The target is bacterial holo-[acyl-carrier-protein] synthase.

Target sequence: MVRGSGIDIVEIKKLDRAVKRWGDVFLKRVYTAKELAYSRSKRHPLQHLAARFAAKEAIFKALGNSPKLNFRDIEIINDVNGRPFCRIKNRKTSIALSLSHTDHYAVASAIL

Starting nanobody, numbered sequentially along the chain: EVQLVESGGGLVQAGGSLRLSCVASGIDAGLFLSAWYRQPPGNERDWVATIVPFQPSYADSVKGRFTVSRDNAKNTLYLQMNSLEPEDTATYYCWDRGNMIWGQGTLVTVSS

This is the structural model for those sequences.
């Protein structure tokens, strides 16, 4: 039985503008150090940052937009096969996560 | 230290409109003003609308009637509420997910 679901789409160009405007203050408020290191190690870092942002938003929605979690309380991790999953501070909730992107958009879905 | 102050609440007849404001003050205050919540009398806080740096989203119960917007120059988040219903009666709070802080709230009462 599905107990919650969320979907989000991020326009990569708009994320790029936010990064250019606020720099590390924005990045460090939204992403964990591991997420930043992972994304920066990739050929197209901004696509990975956008996918993670969309994933966090989808997860917030799936959890009913609870005001008890900030962005860094949700960490997006890829396993050895490149499949995404999340860790949420102080929770053992299993969330099915799927990510995709084009050159222009990143999308994520989360099912609780 | 970031502070959030809501204003614009009041008594309005059903079918009417109100515009709420949330002003952020303090260092980096305009970076992450991101959401409106509301608390009906005797109930929990419910999510109303989110705006992150690039796009808004809305609870189903307010979609089409409420519009969230942001003035970065004034560090102000707005909630335009149209076609108000008695069920919209609540204390409205702005919330900044990045800093995990709330405003003190502004009361909206919709009479039939």
């Amino acid at each position: 039985m599905v107990r919650g679901s969320g979907i989000d789409i991020v326009e990569i160009k708009k994320l790029d503008r936010a990064v250019k405007r606020w720099g590390d203050v924005f990045l460090k408020r939204v992403y964990t150090a591991k997420e930043l290191a992972y994304s920066r190690s990739k050929r197209h870092p901004l696509q990975h940052l956008a996918a993670r942002f969309a994933a966090k938003e989808a997860i917030f929605k799936a959890l009913g937009n609870s005001p008890k979690l900030n962005f860094r309380d949700i960490e997006i991790i890829n396993d050895v096969n490149g499949r995404p999953f999340c860790r949420i501070k102080n929770r053992k909730t299993s969330i099915a996560l799927s990510l995709s992107h084009t050159d222009h958009y990143a999308v994520a879905s989360a099912i609780l | 230290e970031v502070q959030l102050v809501e204003s614009g609440g009041g008594l309005v007849q059903a079918g009417g409109s109100l515009r709420l404001s949330c002003v952020a003050s303090g260092i980096d205050a305009g970076l992450f003003l991101s959401a409106w919540y509301r608390q009906p009398p005797g109930n929990e806080r419910d999510w109303v609308a989110t705006i992150v740096p690039f796009q808004p989203s809305y609870a189903d119960s307010v979609k089409g009637r409420f519009t969230v917007s942001r003035d970065n120059a004034k560090n102000t988040l707005y909630l335009q509420m149209n076609s108000l219903e008695p069920e919209d009666t609540a204390t409205y709070y702005c919330w900044d997910r990045g800093n995990m802080i709330w405003g003190q709230g502004t009361l909206v009462t919709v009479s039939s």

All structures and binding effects here are computed predictions, not laboratory measurements.

The first step is p.Arg97Glu. Predicted verdict: a large loss. In the starting baseline, Arg97 of the binder's CDR3 loop forms a salt bridge with target Glu57 and lies against Phe60, Asn70 and Phe71. The glutamate variant cannot be placed reliably, plausibly because reversing the charge turns attraction into repulsion.

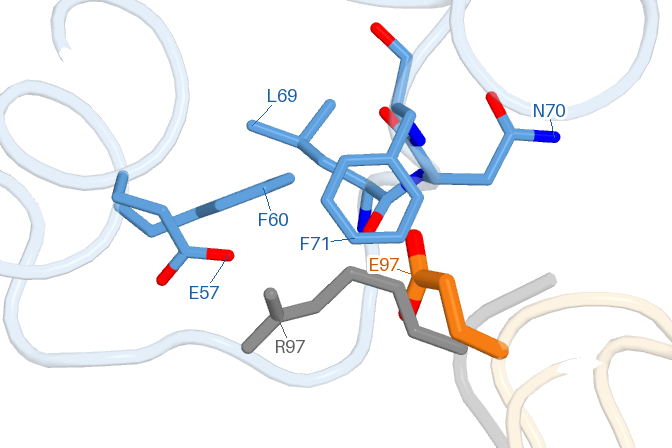
p.Arg97Glu overlaid on the earlier pose, with the old side chain gray, the new one orange, and target Glu57, Phe60 and Phe71 blue. Only one of the repeated predictions is pictured each time, with dashes for its possible hydrogen bonds; the text goes by what most predictions agree on, which may be fewer bonds.

The short version for p.Ser57Gly + p.Gly98Thr: likely better binding. Binder position 57, in CDR2, has no lasting contact either way. In CDR3, Thr98 rests against target Arg29, which glycine only grazed. Binder Ile27 also reaches Arg29, while Phe32 leaves target Phe26. Threonine's added surface may help, but neither mutation is tested alone. Both enter the baseline.

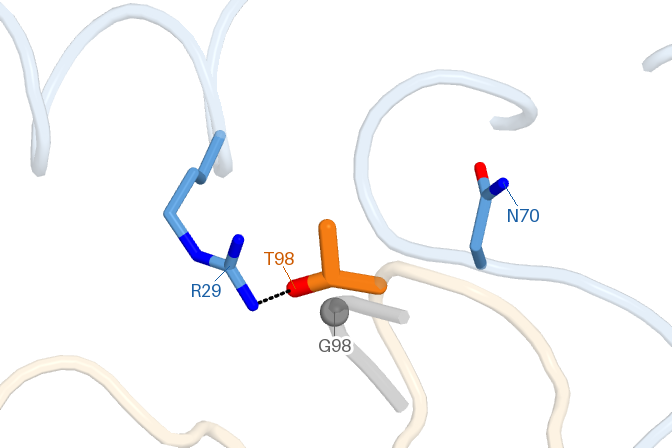
p.Gly98Thr beside target Arg29 and Asn70.

If the binder takes on p.Arg97Thr, its engagement with the target will likely be severely impaired. No dependable pose emerges. Threonine is neutral, so repulsion need not be the problem: losing arginine's reach and its pairing with target Glu57 seems enough.

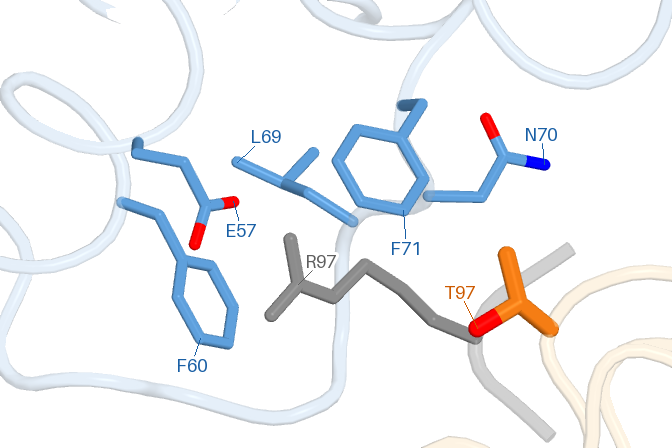
p.Arg97Thr overlaid on the earlier pose, near target Glu57, Phe60 and Phe71.

With p.Phe54Pro + p.Thr98Val, the modelled complex seems far more loosely bound. Baseline Phe54, in CDR2, nestles among target Lys14, Leu15, Ala18, Phe26 and Phe53, and Thr98 meets target Arg29. The variant's placement is uncertain. Proline could underfill that largely hydrophobic patch or distort the loop, though losing Thr98's hydroxyl may also matter.

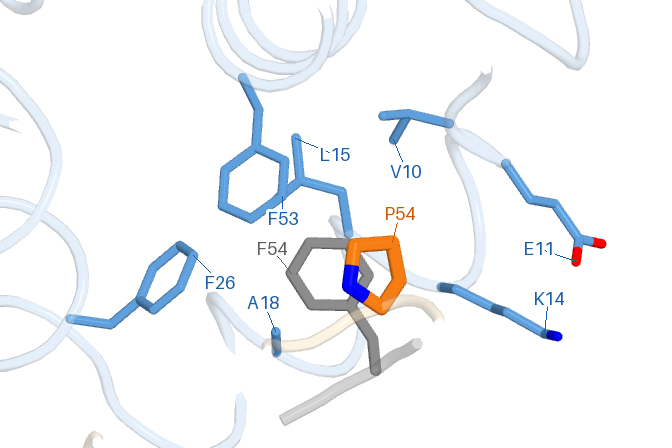
p.Phe54Pro among target Lys14, Leu15, Phe26 and Phe53.

Assessed for target binding, p.Asp28Glu + p.Leu33Asn + p.Thr98Ile is predicted to be weaker than the baseline. In CDR1, position 28 stays out of steady contact, and Asn33 puts a polar amide against target Phe71, probably a poorer match than leucine. Ile98 only brushes target Arg29 and Phe71. Binder Ile27 and Leu31 lose their contacts, although Phe54 gains target Val10.

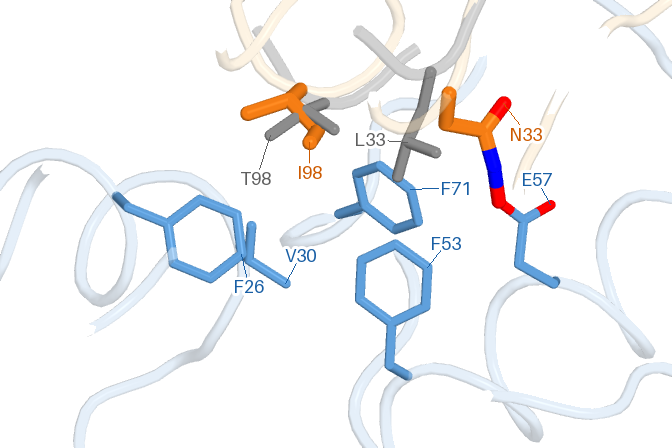
p.Leu33Asn + p.Thr98Ile near target Phe26, Val30 and Phe71, with the old binder overlaid on the new pose.

Next is p.Leu33Tyr + p.Phe54Ile + p.Arg97Asn. Predicted call: greatly reduces binding. Tyr33 still touches target Phe71, and Ile54 keeps most of phenylalanine's neighbours. Asn97 hydrogen-bonds to target Asn70 and the Leu69 backbone, but the salt bridge and both aromatic contacts disappear. The new bonds seem a poor trade, although all three mutations could contribute.

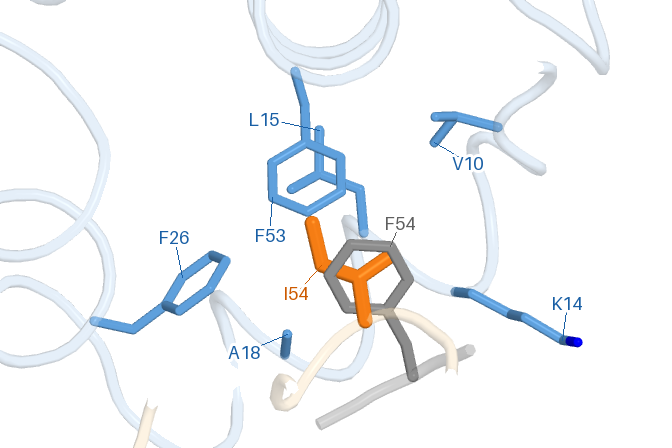
p.Phe54Ile among target Lys14, Leu15, Phe26 and Phe53.

Now p.Phe32Leu. Predicted verdict: a large gain. Baseline Phe32, in CDR1, has no stable partner, whereas leucine settles against target Trp22 and Phe26. Binder Asp28 and Ala29 gain backbone hydrogen bonds to target Arg29, and Val52 reaches target Phe71, while binder Ile27 and Leu31 disengage. The smaller, branched side chain apparently fits the aromatic surface better and lets the loop reseat. It joins the baseline.

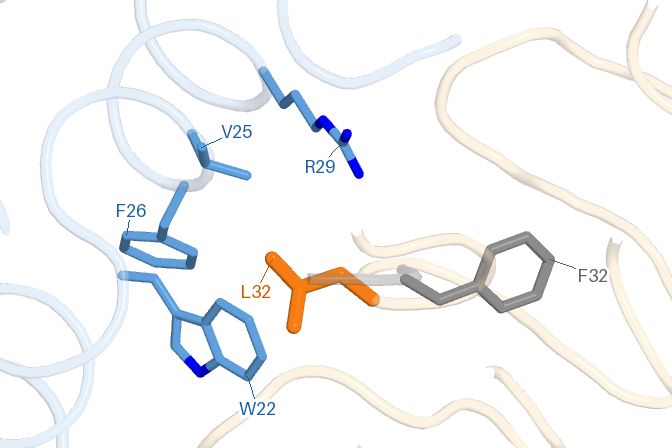
p.Phe32Leu beside target Trp22, Val25, Phe26 and Arg29.

The short version for p.Leu33Gly: likely much worse binding. Leu33 lies across target Phe26, Arg29, Val30 and Phe71, while glycine hardly reaches even Phe71. Binder Asp28 also loses its backbone hydrogen bond. Removing the side chain probably leaves a hydrophobic gap and loosens CDR1.

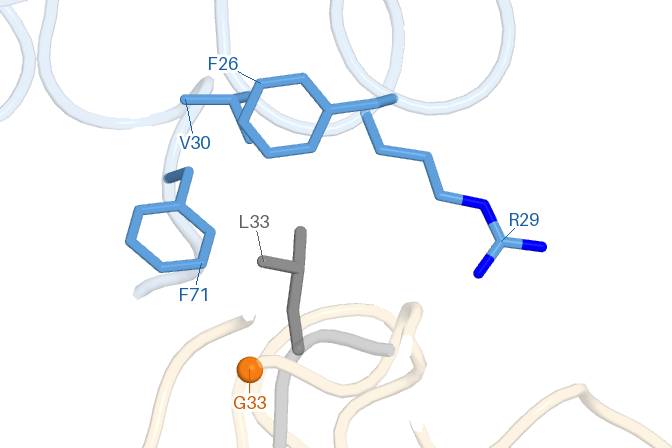
p.Leu33Gly beside target Phe26, Arg29, Val30 and Phe71.

If the binder takes on p.Phe54Leu, its engagement will likely be preserved. Both side chains contact target Val10, Lys14, Leu15, Phe26 and Phe53, suggesting that this patch needs no aromatic ring. Binder Gln55 loses its hydrogen bond to target Asp8. The baseline keeps phenylalanine.

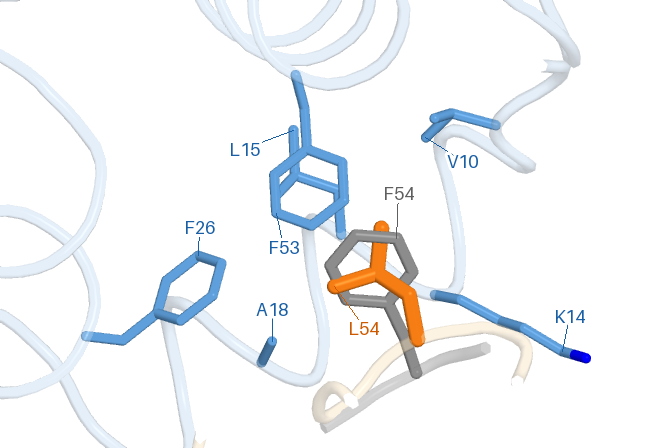
p.Phe54Leu among target Val10, Leu15, Phe26 and Phe53.

With p.Gly30Asp + p.Phe54Leu + p.Asn99Arg, the modelled complex seems more loosely bound. Two previously unengaged binder positions now approach target Arg29: Asp30 forms a salt bridge, while Arg99 brings a like charge close. Binder Asp28 and Ala29 lose their backbone bonds to that arginine, and Leu33 loses target Val30. Since Leu54 keeps its contacts and is neutral alone, the new charges are the likelier cause.

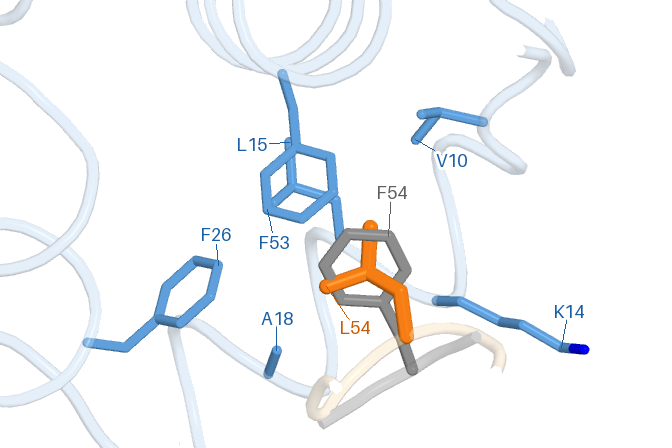
p.Phe54Leu with target Lys14, Leu15, Phe26 and Phe53.

Assessed for target binding, p.Asp28Glu + p.Arg97Leu is predicted to be far weaker than the baseline. Leu97 touches target Phe71 and makes a backbone hydrogen bond to Asn70, but cannot pair with Glu57. Hydrogen bonds from binder positions 28, 29 and 37 vanish too, and new contacts from binder Trp47 and Phe54 do not compensate. Hydrophobic bulk seems no substitute for arginine.

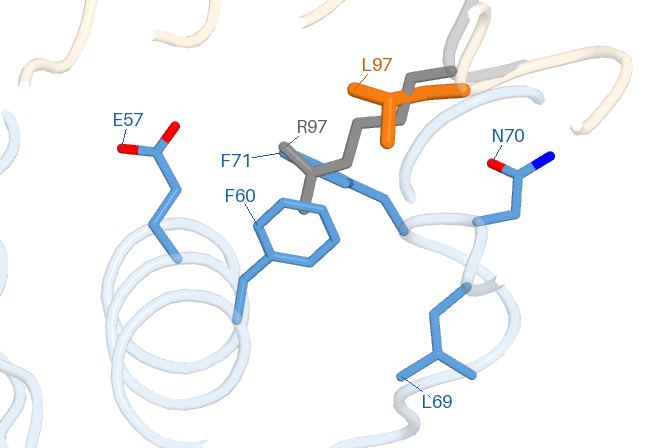
p.Arg97Leu near target Glu57, Phe60, Asn70 and Phe71.

The next step is p.Val52Thr + p.Phe54Leu + p.Gly57Asp, all in CDR2. Predicted call: enhances binding. Unlike glycine, Asp57 forms a salt bridge with target Lys61, despite sitting near target Asp8. Thr52 keeps target Phe53 but loses Phe71, Leu54 holds the same patch, and Gln55 again loses its bond to target Asp8. The salt bridge is a plausible source of the gain, though Thr52's share is unknown. All three are carried forward.

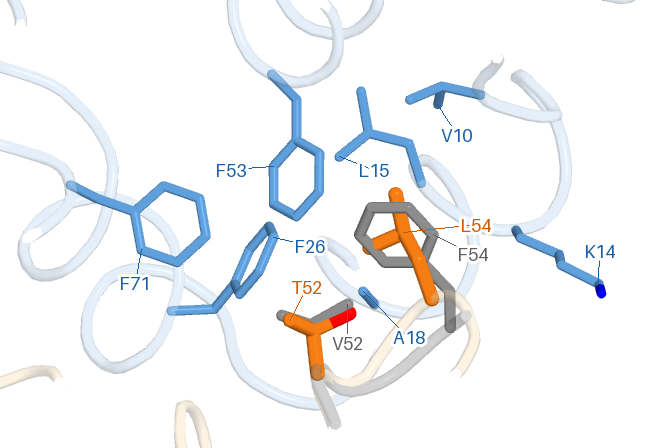
p.Val52Thr + p.Phe54Leu near target Leu15, Phe26, Phe53 and Phe71.

On to p.Pro53Val. Predicted verdict: a loss. Binder Pro53, in CDR2, fits against target Ala18, Trp22 and Phe26. Valine gives up Trp22, and binder Leu32 and Leu54 both slip off target Phe26. Proline's rigid ring may hold a shape that also positions its neighbours.

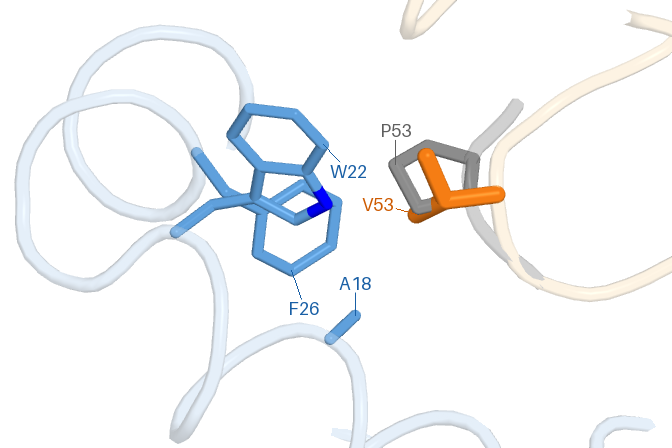
p.Pro53Val beside target Ala18, Trp22 and Phe26.

The short version for p.Leu33Tyr + p.Leu54Val: likely much worse binding. Tyr33 keeps leucine's contacts and adds target Phe26, including a hydrogen bond to its backbone, while the shorter Val54 misses target Val10. Binder Ala29, Leu32 and Met100 lose target Trp22, Phe26 and Asn70, respectively. Tyrosine may crowd its site, valine may underfill its own, or both.

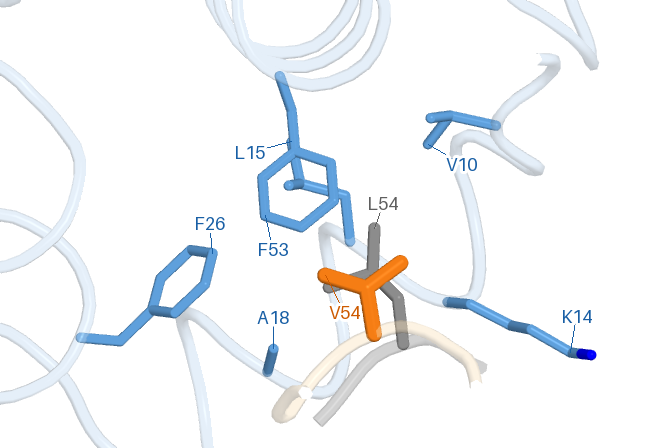
p.Leu54Val among target Val10, Leu15, Phe26 and Phe53.

If the binder takes on p.Thr52Ser + p.Pro53His, its engagement will likely be badly impaired. Ser52 retains target Phe53, but His53, like valine, loses target Trp22. Binder Leu31 moves onto target Trp22, Val25 and Phe26, and CDR1's backbone bonds to Arg29 break. This fits a shaping role for proline, without clearing serine.

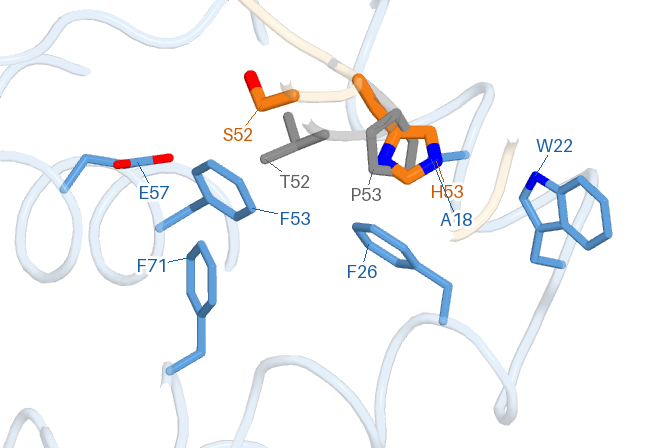
p.Thr52Ser + p.Pro53His near target Ala18, Trp22, Phe26 and Phe53.

With p.Asp28Glu, the modelled complex seems about as tightly bound. Either residue makes the backbone hydrogen bond to target Arg29, which presumably makes side-chain length unimportant. Asp28 stays in the baseline.

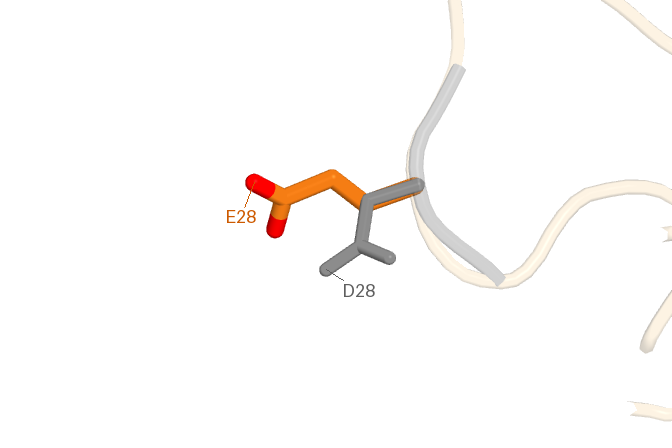
p.Asp28Glu, with no target residue near enough to draw.

Assessed for target binding, p.Arg97His + p.Thr98Ser is predicted to be far weaker than the baseline. His97 keeps target Phe60 and Phe71 but, shorter and mostly uncharged, makes no salt bridge. Ser98 only skims target Arg29 and Asn70, where threonine had firm contact and a backbone hydrogen bond, respectively. The binder's framework residues Tyr37 and Trp47 also release target Asn65.

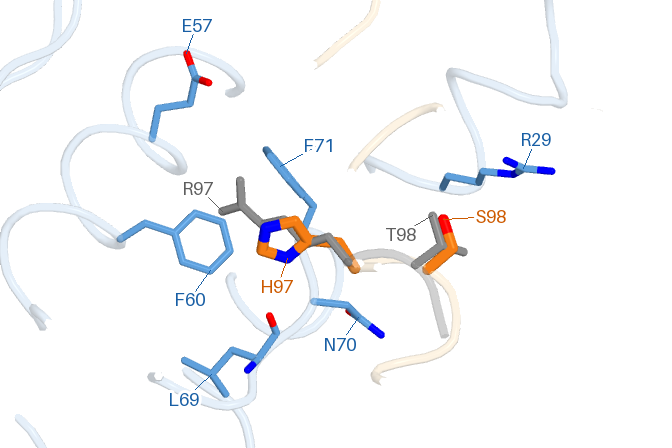
p.Arg97His + p.Thr98Ser near target Arg29, Glu57, Asn70 and Phe71.

Next comes p.Ile27Leu + p.Leu54Ile + p.Asp57Glu. Predicted call: does little to binding. Binder position 27 goes from marginal contact to nothing steady, and Ile54 covers the same patch as leucine. Binder Glu57 keeps the bridge to target Lys61, though near the target's own Asp8 and Glu57. These conservative mutations seem to preserve the useful chemistry, and the baseline stands.

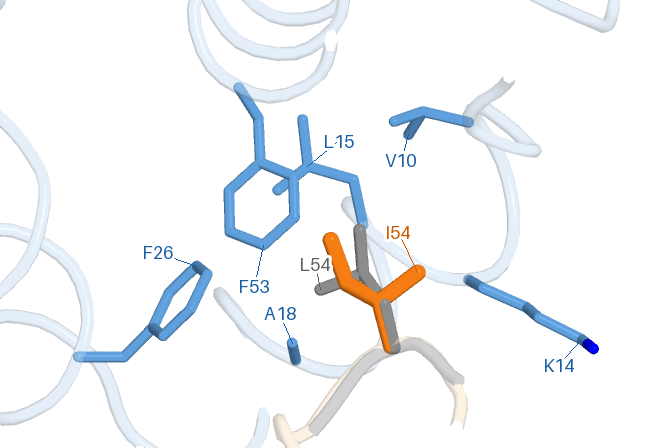
p.Leu54Ile among target Val10, Leu15, Phe26 and Phe53.

Now p.Leu54Lys + p.Arg97His. Predicted verdict: a large loss. Without a trustworthy pose, the explanation rests on the old contacts: lysine would bring charge into leucine's hydrophobic patch, and histidine would probably forfeit the bridge to target Glu57.

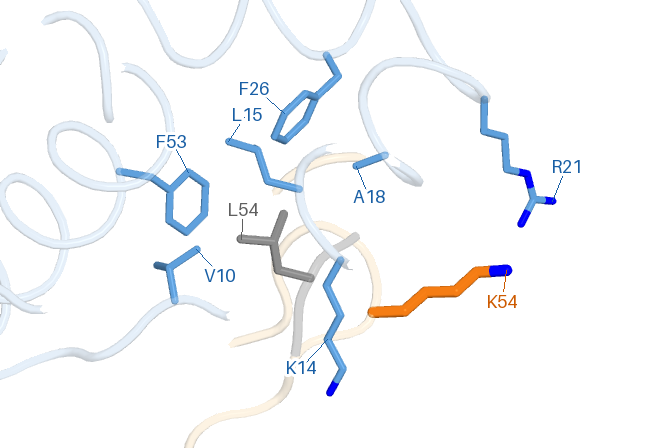
p.Leu54Lys overlaid on the earlier pose, near target Lys14, Leu15, Arg21 and Phe53.

The best design overall carries p.Phe32Leu + p.Val52Thr + p.Phe54Leu + p.Ser57Asp + p.Gly98Thr. It is predicted to bind far better than the start, with a confidently modelled interface.

Final sequence: EVQLVESGGGLVQAGGSLRLSCVASGIDAGLLLSAWYRQPPGNERDWVATITPLQPDYADSVKGRFTVSRDNAKNTLYLQMNSLEPEDTATYYCWDRTNMIWGQGTLVTVSS

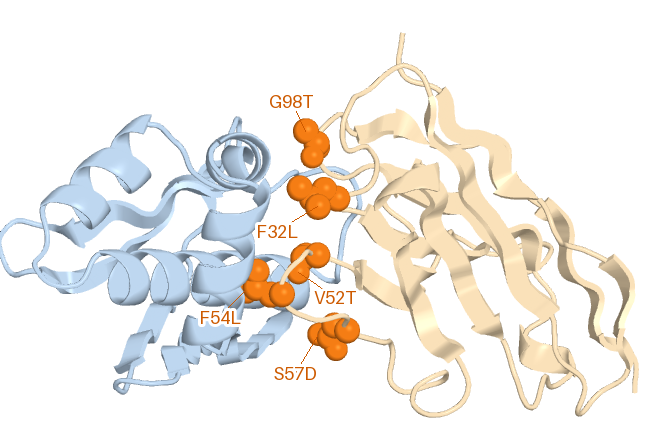
The final complex, with the target pale blue, the binder pale orange and the mutated side chains as orange spheres.

The predictions most consistently favor arginine at binder position 97, pairing with target Glu57 while lying against Phe60 and Phe71. In CDR1 they favor Leu32 against target Trp22 and Phe26, Leu33 against target Val30 and Phe71, and a backbone placed to hydrogen-bond with target Arg29. In CDR2 they favor Pro53 and a sizeable hydrophobic residue at 54, where leucine, phenylalanine and apparently isoleucine all serve. An acid at binder position 57 facing target Lys61, and threonines at binder positions 52 and 98, also appear in improved designs, though only in combined steps.

The predictions argue against replacing binder Arg97 or Pro53, or stripping Leu33 to glycine. With less certainty, since these come alongside other mutations, they disfavor asparagine or tyrosine at binder position 33, proline, valine or lysine at 54, and new charges crowded around target Arg29.